The target was glutaredoxin from Trypanosoma: MSQLSSMLGTHKAVMFSWVSCPYCVRAEKLLRPMTNDFKIYHVDQMSEGEALRKEIYEKYQHETVPAIFINGKFVGGCSDVEQLDCEGRLAPLLA

The starting antibody Fv, numbered sequentially along each chain, was: VH: EVKLEESGGGLVQPGGSMKLSCAASGFTLSTTQVDWVRQSPEKGLEWVAEIRKGSKKAAIHYAESVKGRFTVSRDDSKSSVYLQMNSLRAEDTGIYYCSGQYFYYWGQGTLVTVSA VL: QVVLTQSPGIMSASPGEKVTITCSASSSVGFIYWFQQKPGTSPKLWIYSTSNLVSGVPARFRGSGSGTSYSLTISRMEAEDAATYYCQQISDTYSTFGGGTKLEIK

Folding the sequences together gives this model.
């Protein structure tokens, strides 16, 4: 089991981010009121952060931050979770 | 430990050229965003250019004041980003910083002086 | 392009005084970054996305604002807070900085 797989199993929502990335902050502001079961990994502050981002790119073709997972499933970046919310699809995933 | 270090500054005549380097350690440059920012007493901090991780084409943007004269490039094998400056003018004088990860990390800067 | 106007350009404050520095944008922006810079050193990111303090920044600092009006507040001035403060906006294809506010200790 990869480190990424283990991390995805610990919380309902998991986000990989850079500390000062404005889209990461925006996504956090959307998600945090919707669930208490939410973990953010600041990969620019972690020694294993580069390896994690490489695995995310290899598996999901997603090179940027944030990288957001809900119930272990890749959702995308900030705009993707915002789109799900606009469509009424985000709250059911977090319920 | 993340470290950025600029080099290549010095004295140059108007119309001349100069190439600055930004060397990174402690993170993989190919997966980060780098910005060039310059500073002078007259203008304070001035954003110059960005280069970020792209698939086949890096997303590169320039300030209008340098567009057409400056070129940003990267060499991931050397963990470095470069700023090629051509047709230099007196107003390009300043300390040039490279900054990373949405301005979280900064180098120490390298001085560029454009003077006759 | 968005122009950021900082006010005041220079100010002094006594220890313990409340300090407010403003950053006004020529058109609406979504957020502002703040930097602290002391002579002979590089700028340091101090506040990101309007109101988030960088790790290690004293709790006496606060960022606030929206639209075209943003501020940095120090609840009680300390000598170590004497520095120049810059605001910054970040757009998709460019960025601009304010002109800076030099804060001196009395």
């Amino acid at each position: 089991m990869s480190q990424l797989s283990s991390m995805l199993g610990t919380h309902k929502a998991v986000m990989f981010s850079w500390v000062s990335c404005p889209y990461c902050v925006r996504a956090e502001k959307l998600l945090r009121p919707m669930t208490n079961d939410f973990k953010i990994y600041h990969v620019d502050q972690m020694s294993e952060g580069e390896a994690l981002r490489k695995e995310i790119y290899e598996k999901y073709q997603h090179e940027t931050v944030p990288a957001i997972f809900i119930n272990g499933k890749f959702v995308g970046g900030c705009s993707d979770v915002e789109q799900l919310d606009c469509e009424g699809r985000l709250a059911p995933l977090l319920a | 430990e993340v470290k950025l270090e600029e080099s290549g500054g010095g004295l140059v005549q108007p119309g001349g050229s100069m190439k600055l380097s930004c060397a990174a350690s402690g993170f993989t440059l190919s997966t980060t965003q780098v910005d060039w920012v310059r500073q002078s007493p007259e203008k304070g901090l001035e954003w110059v250019a960005e280069i970020r991780k792209g698939s086949k084409k890096a997303a590169i943007h320039y300030a209008e004041s340098v567009k057409g004269r400056f070129t940003v490039s990267r060499d991931d094998s050397k963990s470095s980003v470069y700023l090629q400056m051509n047709s230099l003018r007196a107003e390009d004088t300043g300390i040039y910083y490279c900054s990373g990860q949405y301005f979280y990390y900064w180098g120490q800067g390298t001085l560029v002086t454009v003077s006759a | 392009q968005v122009v950021l106007t900082q006010s005041p350009g220079i100010m002094s404050a006594s220890p313990g005084e409340k300090v407010t520095i403003t950053c006004s944008a020529s058109s609406s922006v979504g957020f502002i970054y703040w930097f602290q810079q002391k002579p002979g050193t590089s700028p340091k990111l101090w506040i990101y996305s309007t109101s988030n303090l960088v790790s290690g920044v004293p709790a006496r600092f606060r960022g606030s604002g929206s639209g075209t009006s943003y501020s940095l507040t120090i609840s009680r001035m300390e000598a170590e807070d004497a520095a120049t403060y810059y605001c910054q906006q970040i757009s998709d294809t460019y960025s601009t900085f304010g002109g800076g506010t030099k804060l001196e200790i009395k």

None of these binders was made or assayed; all structures and binding effects are predictions.

## Mutant 1

Heavy-chain K53A with light-chain D92V was predicted to impair binding severely. In the starting design, the first template, heavy-chain Lys53 in CDR-H2 formed a salt bridge with target Glu63, and light-chain Asp92 in CDR-L3 hydrogen-bonded to target Tyr23. The mutant could not be placed reliably, but nonpolar side chains could supply neither interaction.

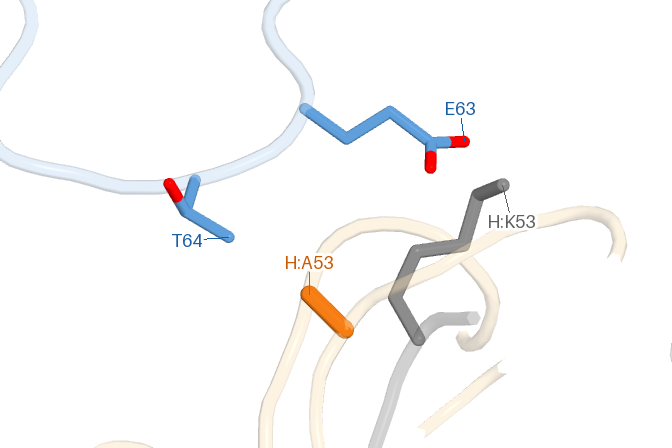
Heavy-chain K53A is shown with the old side chain in gray, the new one in orange and target Glu63 and Thr64 in blue. Only one of the repeated predictions is pictured each time, with dashes for its possible hydrogen bonds; only those that persist from model to model count as bonds in the text.

## Mutant 2

Computed binding went down sharply with heavy-chain F27L, S55R and Y104R. Heavy-chain Phe27 and Ser55 had only grazed the target, whereas Tyr104 in CDR-H3 lay against target Val19 and Gln45. Losing that ring was a plausible cause, though no dependable structure emerged.

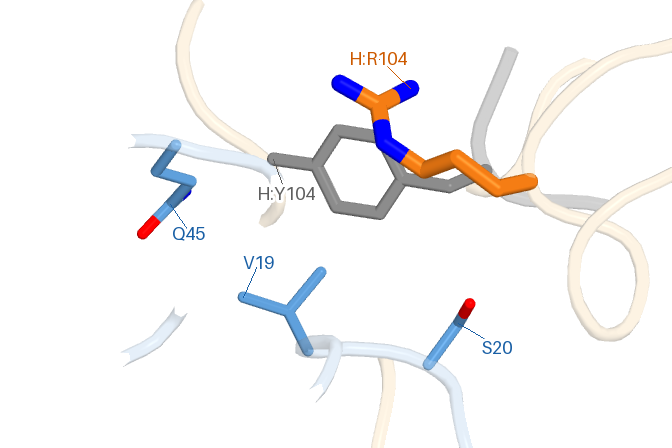
Heavy-chain Y104R is shown with target Val19, Ser20 and Gln45.

## Mutant 3

Heavy-chain F27K and K53H, with light-chain D92I, were predicted to impair binding. The new geometry was uncertain. Histidine, shorter than lysine and mostly neutral, probably paired less well with target Glu63, and isoleucine lacked a polar group for target Tyr23.

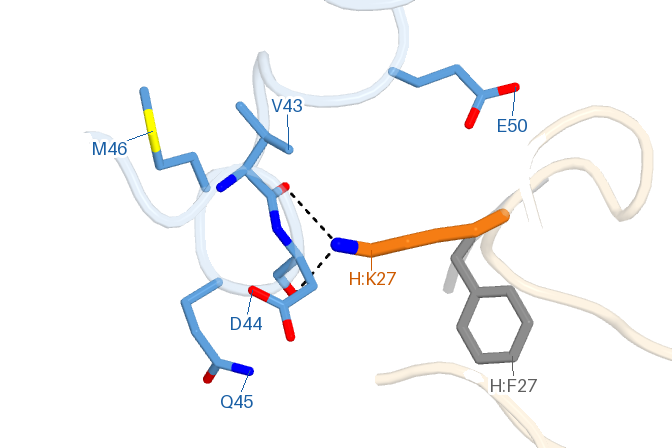
Heavy-chain F27K is shown near target Asp44, Gln45 and Glu50.

## Mutant 4

Pairing heavy-chain K53H with light-chain Y48F also lowered computed binding. Light-chain Tyr48, a framework residue, had rested on target Val19, Ser20 and Val25. Phenylalanine kept the ring, so a weakened salt bridge to target Glu63 was again suspected, without a reliable model to confirm it.

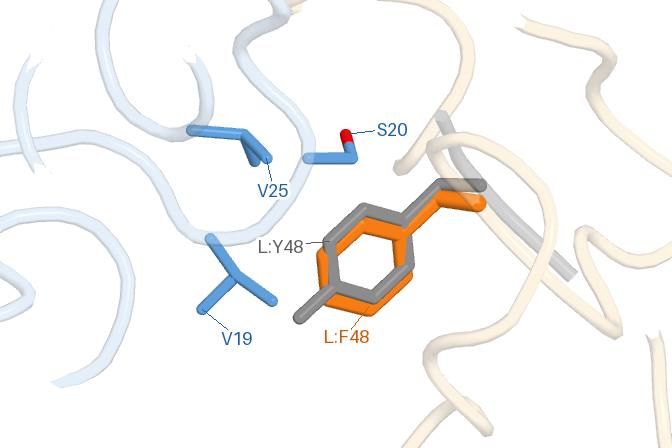
Light-chain Y48F is shown with target Val19, Ser20 and Val25.

## Mutant 5

Heavy-chain S55R and Q101N, with light-chain N52G, sent computed binding far down. Heavy-chain Gln101 in CDR-H3 had packed against target Trp18 and made a backbone hydrogen bond to Ser20, while the other two positions were peripheral. The shorter asparagine may have fitted Trp18 poorly, although its contacts remained unresolved.

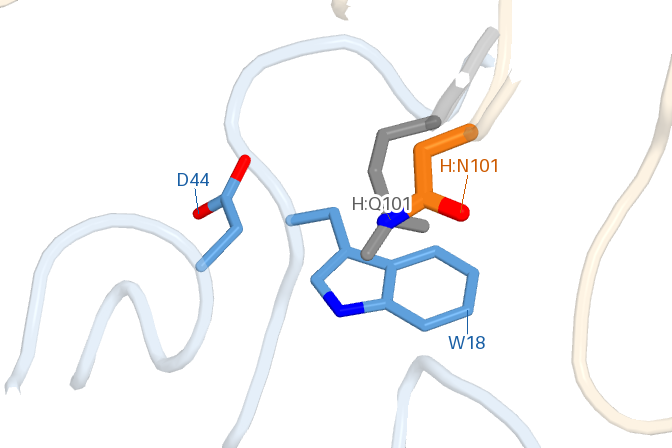
Heavy-chain Q101N is shown with target Trp18 and Asp44.

## Mutant 6

Heavy-chain Y105Q with light-chain F31Y was predicted to impair binding greatly. Heavy-chain Tyr105 had hydrogen-bonded to target Gln45 and the Asp44 backbone, and light-chain Phe31 in CDR-L1 had covered target Pro22. No trustworthy pose resulted, but glutamine may have lacked reach, or the added hydroxyl may have suited a nonpolar contact poorly.

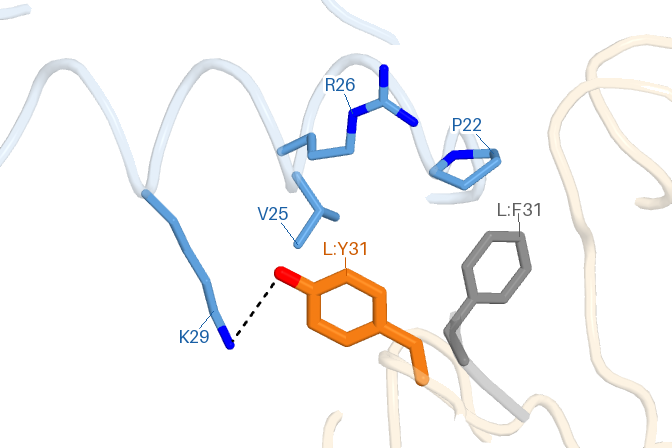
Light-chain F31Y is shown with target Pro22, Val25, Arg26 and Lys29.

## Mutant 7

Heavy-chain T32D, A58I and Y102F were predicted to improve binding greatly. In CDR-H1, Thr32 had only brushed target Trp18; Asp32 packed against it and formed a salt bridge with target Arg53. Heavy-chain Phe102 kept the tyrosine's packing on target Trp18, Cys21 and Pro22 and its backbone hydrogen bond to Ser20, and also reached Tyr23. Heavy-chain position 58 made no lasting contact before or after.

Elsewhere, heavy-chain Arg52 met target Tyr23, and heavy-chain Ser55 and Tyr104 gained hydrogen bonds, while heavy-chain Lys53 and light-chain Tyr48 lost some packing. The new charge pair and more hydrophobic ring plausibly helped, but neither was tested alone. This mutant became the template.

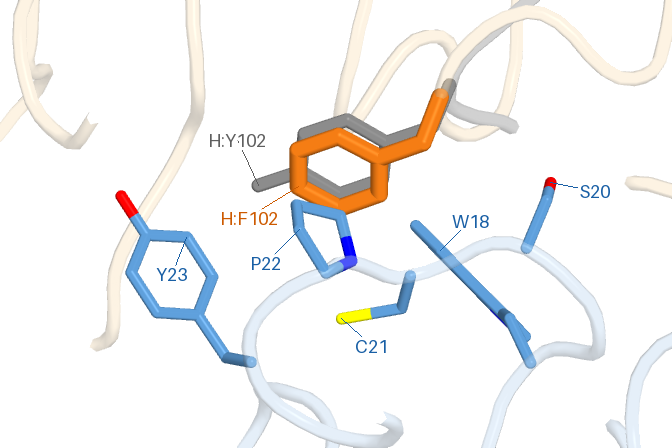
Heavy-chain Y102F is shown with target Trp18, Cys21, Pro22 and Tyr23.

## Mutant 8

With heavy-chain S55E and light-chain N52T, computed binding went up. Heavy-chain Ser55 in CDR-H2 had hydrogen-bonded to the backbone of target Glu63; the longer glutamate bonded to target Thr64 instead, perhaps more favorably. Light-chain position 52 had no persistent contact in either form. Both substitutions entered the template.

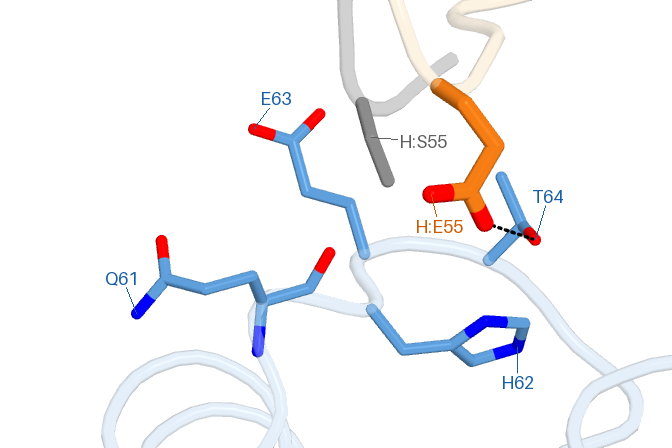
Heavy-chain S55E is shown with target His62, Glu63 and Thr64.

## Mutant 9

Heavy-chain G26K with light-chain F31W and Y48Q was predicted to impair binding strongly. In the template, light-chain Phe31 lay across target Pro22, Val25 and Lys29, light-chain Tyr48 met target Val19, and heavy-chain Gly26 had no stable partner. The mutant's placement was unclear, but tryptophan may have been too bulky and glutamine too polar.

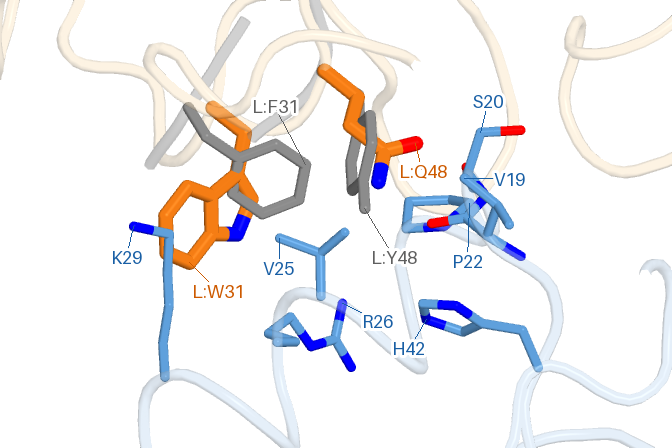
Light-chain F31W and Y48Q are overlaid on the template's pose near target Val19, Pro22, Val25 and Lys29.

## Mutant 10

Computed binding fell steeply with heavy-chain T28V and F102L and light-chain S49N. Heavy-chain Thr28 had contacted target Glu50, and light-chain Ser49 target Val25. Leucine probably could not reproduce the broad aromatic contact of heavy-chain Phe102, though no credible complex was available to show this.

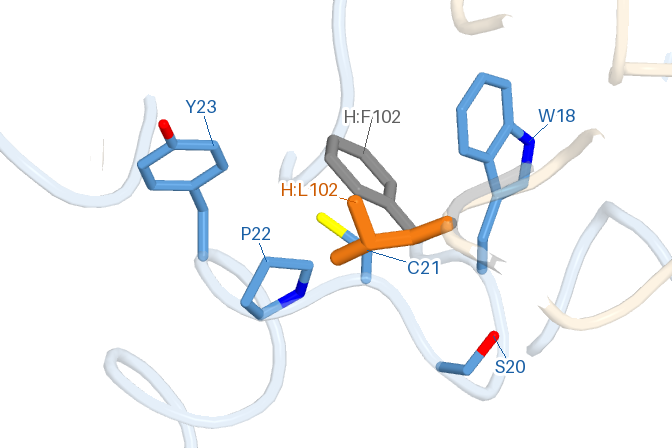
Heavy-chain F102L is overlaid on the template's pose near target Trp18, Cys21, Pro22 and Tyr23.

## Mutant 11

Heavy-chain Y104R with light-chain Y33N and Y48V was predicted to impair binding severely. Light-chain Tyr33 had packed against target Ser20 and hydrogen-bonded to its backbone, while the other two tyrosines contacted target Val19. The new contacts were indeterminate, but removing these rings presumably left that loop poorly covered.

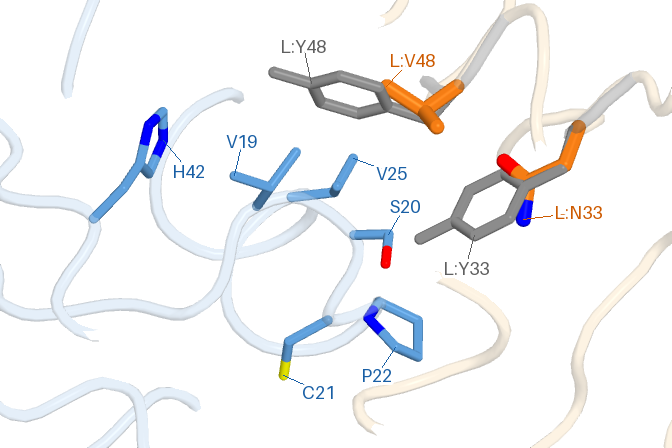
Light-chain Y48V and Y33N are overlaid on the template's pose near target Val19, Ser20 and Val25.

## Mutant 12

Heavy-chain R52N and Y104N brought a large drop in computed binding. Heavy-chain Arg52 had leaned on target Tyr23, and heavy-chain Tyr104 on target Val19 and Gln45. Asparagine may have been too short at either site, although the mutant could not be positioned with confidence.

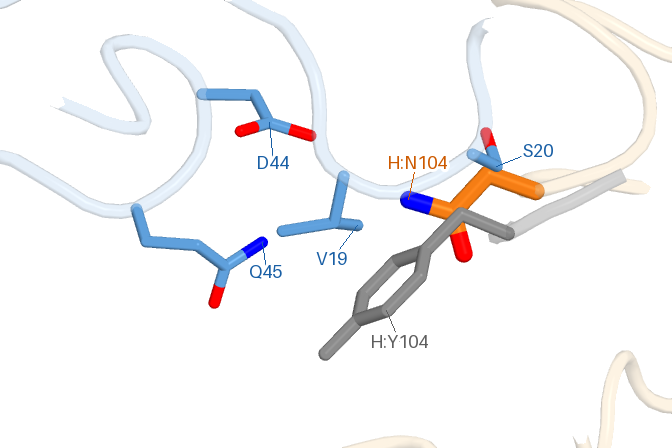
Heavy-chain Y104N is shown with target Val19, Ser20, Asp44 and Gln45.

## Mutant 13

Heavy-chain Q101R with light-chain G30L and V54M was predicted to improve binding. Heavy-chain Arg101 preserved the glutamine's contacts with target Trp18 and Ser20, adding packing against Asp44 and a salt bridge with Glu50. Light-chain Gly30 had skimmed target Lys29, whereas leucine packed against target Arg26. Light-chain Met54 just reached target Val19.

Light-chain Tyr48 also regained target Val25, while heavy-chain Tyr104 lost its packing on target Gln45. A long cation beside acidic residues offered a likely explanation, though the leucine could have shared the credit. All three substitutions entered the template.

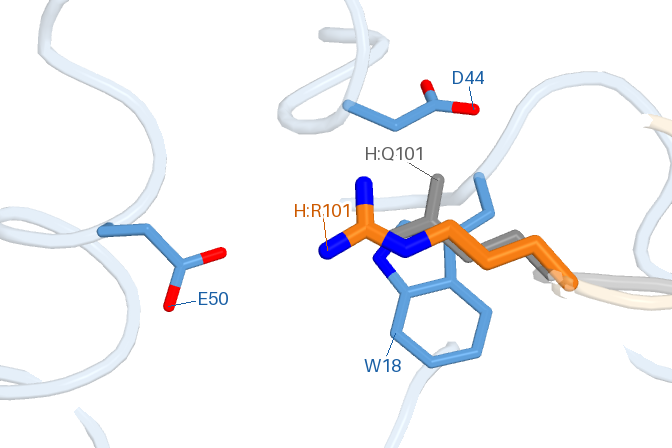
Heavy-chain Q101R is shown with target Trp18, Asp44 and Glu50.

## Mutant 14

With light-chain F31I and Y33E, computed binding went down sharply. Isoleucine kept the contact with target Val25 but lost Pro22 and Lys29. Glutamate scarcely reached target Ser20 and no longer hydrogen-bonded to its backbone. Heavy-chain Arg101 and Tyr104 and light-chain Tyr48 also lost contacts, suggesting that the CDR-L1 rings helped seat the wider interface.

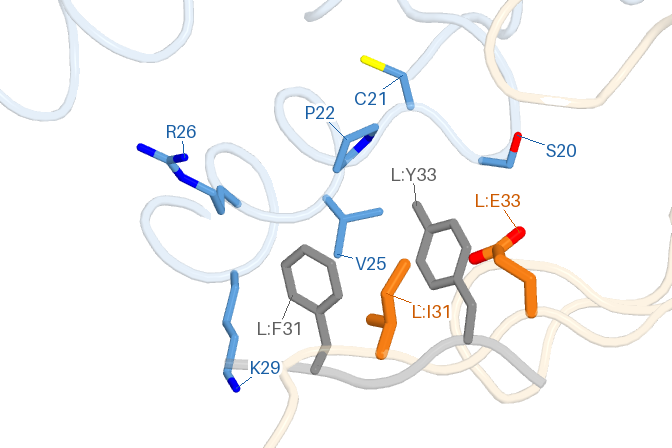
Light-chain F31I and Y33E are shown with target Ser20, Pro22, Val25 and Lys29.

## Mutant 15

Heavy-chain F102R and Y104F with light-chain Y33F were predicted to impair binding greatly. Arginine put a charge where a ring had met target Trp18, Cys21, Pro22 and Tyr23, and the phenylalanines lacked hydroxyls for bonding to target Gln45 and Ser20. Any of these could have contributed, and the mutant's arrangement remained uncertain.

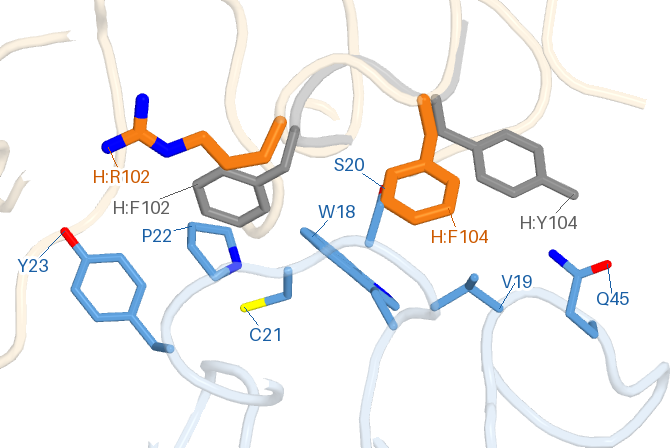
Heavy-chain F102R and Y104F are overlaid on the template's pose near target Trp18, Val19, Pro22 and Gln45.

## Mutant 16

Heavy-chain F102Y and Y104W with light-chain F31Y lowered computed binding by a wide margin. Heavy-chain Tyr102 lost target Tyr23, and both it and heavy-chain Arg101 lost their backbone hydrogen bonds to target Ser20. Tryptophan packed against target Val19 and Gln45 without the former hydrogen bond, and light-chain Tyr31 retained only target Val25. Although light-chain Asp92 gained contact with target Tyr23, the larger side chains apparently disturbed a close fit.

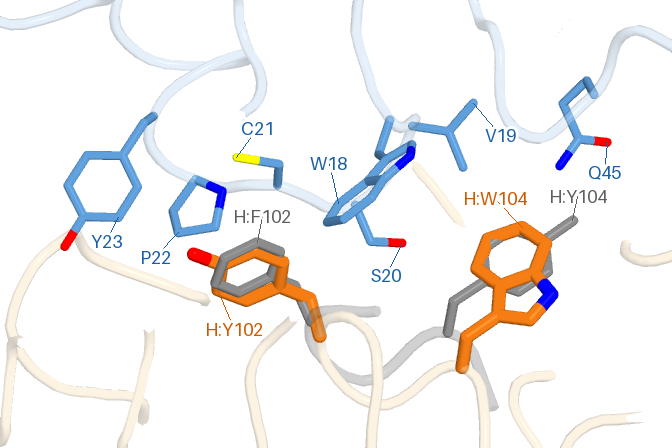
Heavy-chain F102Y and Y104W are shown with target Trp18, Val19, Ser20, Tyr23 and Gln45.

## Mutant 17

Heavy-chain K53M with light-chain F31G and D92E was predicted to impair binding strongly. Methionine gave up the salt bridge to target Glu63, glycine abandoned target Pro22 and Val25, and light-chain Tyr33 lost its hydrogen bond to target Ser20. Light-chain Glu92 kept the template's salt bridge to target Arg26 and added packing against Tyr23, but this and other gains apparently did not compensate.

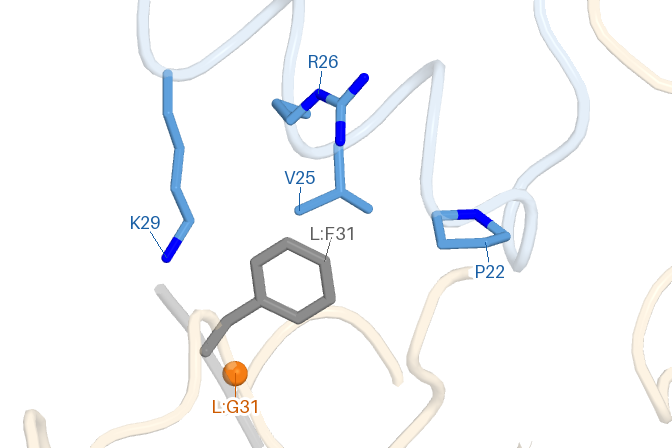
Light-chain F31G is shown with target Pro22, Val25, Arg26 and Lys29.

## Final design and target preferences

Mutant 13 was the best design, predicted to bind far better than the start. It carried heavy-chain T32D, S55E, A58I, Q101R and Y102F and light-chain G30L, N52T and V54M.

Its sequence was: VH: EVKLEESGGGLVQPGGSMKLSCAASGFTLSTDQVDWVRQSPEKGLEWVAEIRKGEKKIAIHYAESVKGRFTVSRDDSKSSVYLQMNSLRAEDTGIYYCSGRFFYYWGQGTLVTVSA VL: QVVLTQSPGIMSASPGEKVTITCSASSSVLFIYWFQQKPGTSPKLWIYSTSTLMSGVPARFRGSGSGTSYSLTISRMEAEDAATYYCQQISDTYSTFGGGTKLEIK

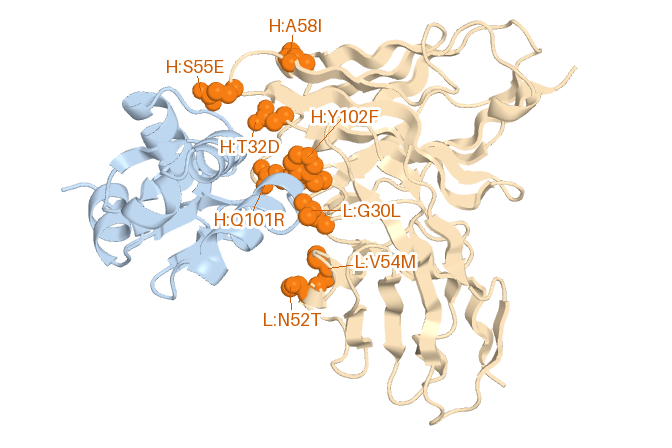
The final complex is shown with the target in pale blue, the binder in pale orange and the substituted side chains as orange spheres.

Because substitutions always came in groups, preferences at single positions remained inferences. The predictions favored closely fitted aromatic rings around target Trp18 to Val25: phenylalanine at heavy-chain 102 and light-chain 31 over target Pro22, and tyrosine at light-chain 33 and heavy-chain 104 for hydrogen bonds to target Ser20 and Gln45. Light-chain Tyr48 and Leu30 extended the packing.

Around this core, they favored complementary charges: heavy-chain Asp32, Lys53 and Arg101 opposite target Arg53, Glu63 and Glu50, respectively, and an acidic side chain at light-chain 92 opposite target Arg26. They disfavored combinations that removed the charge at heavy-chain 53 or that shrank, enlarged or charged the core aromatic residues.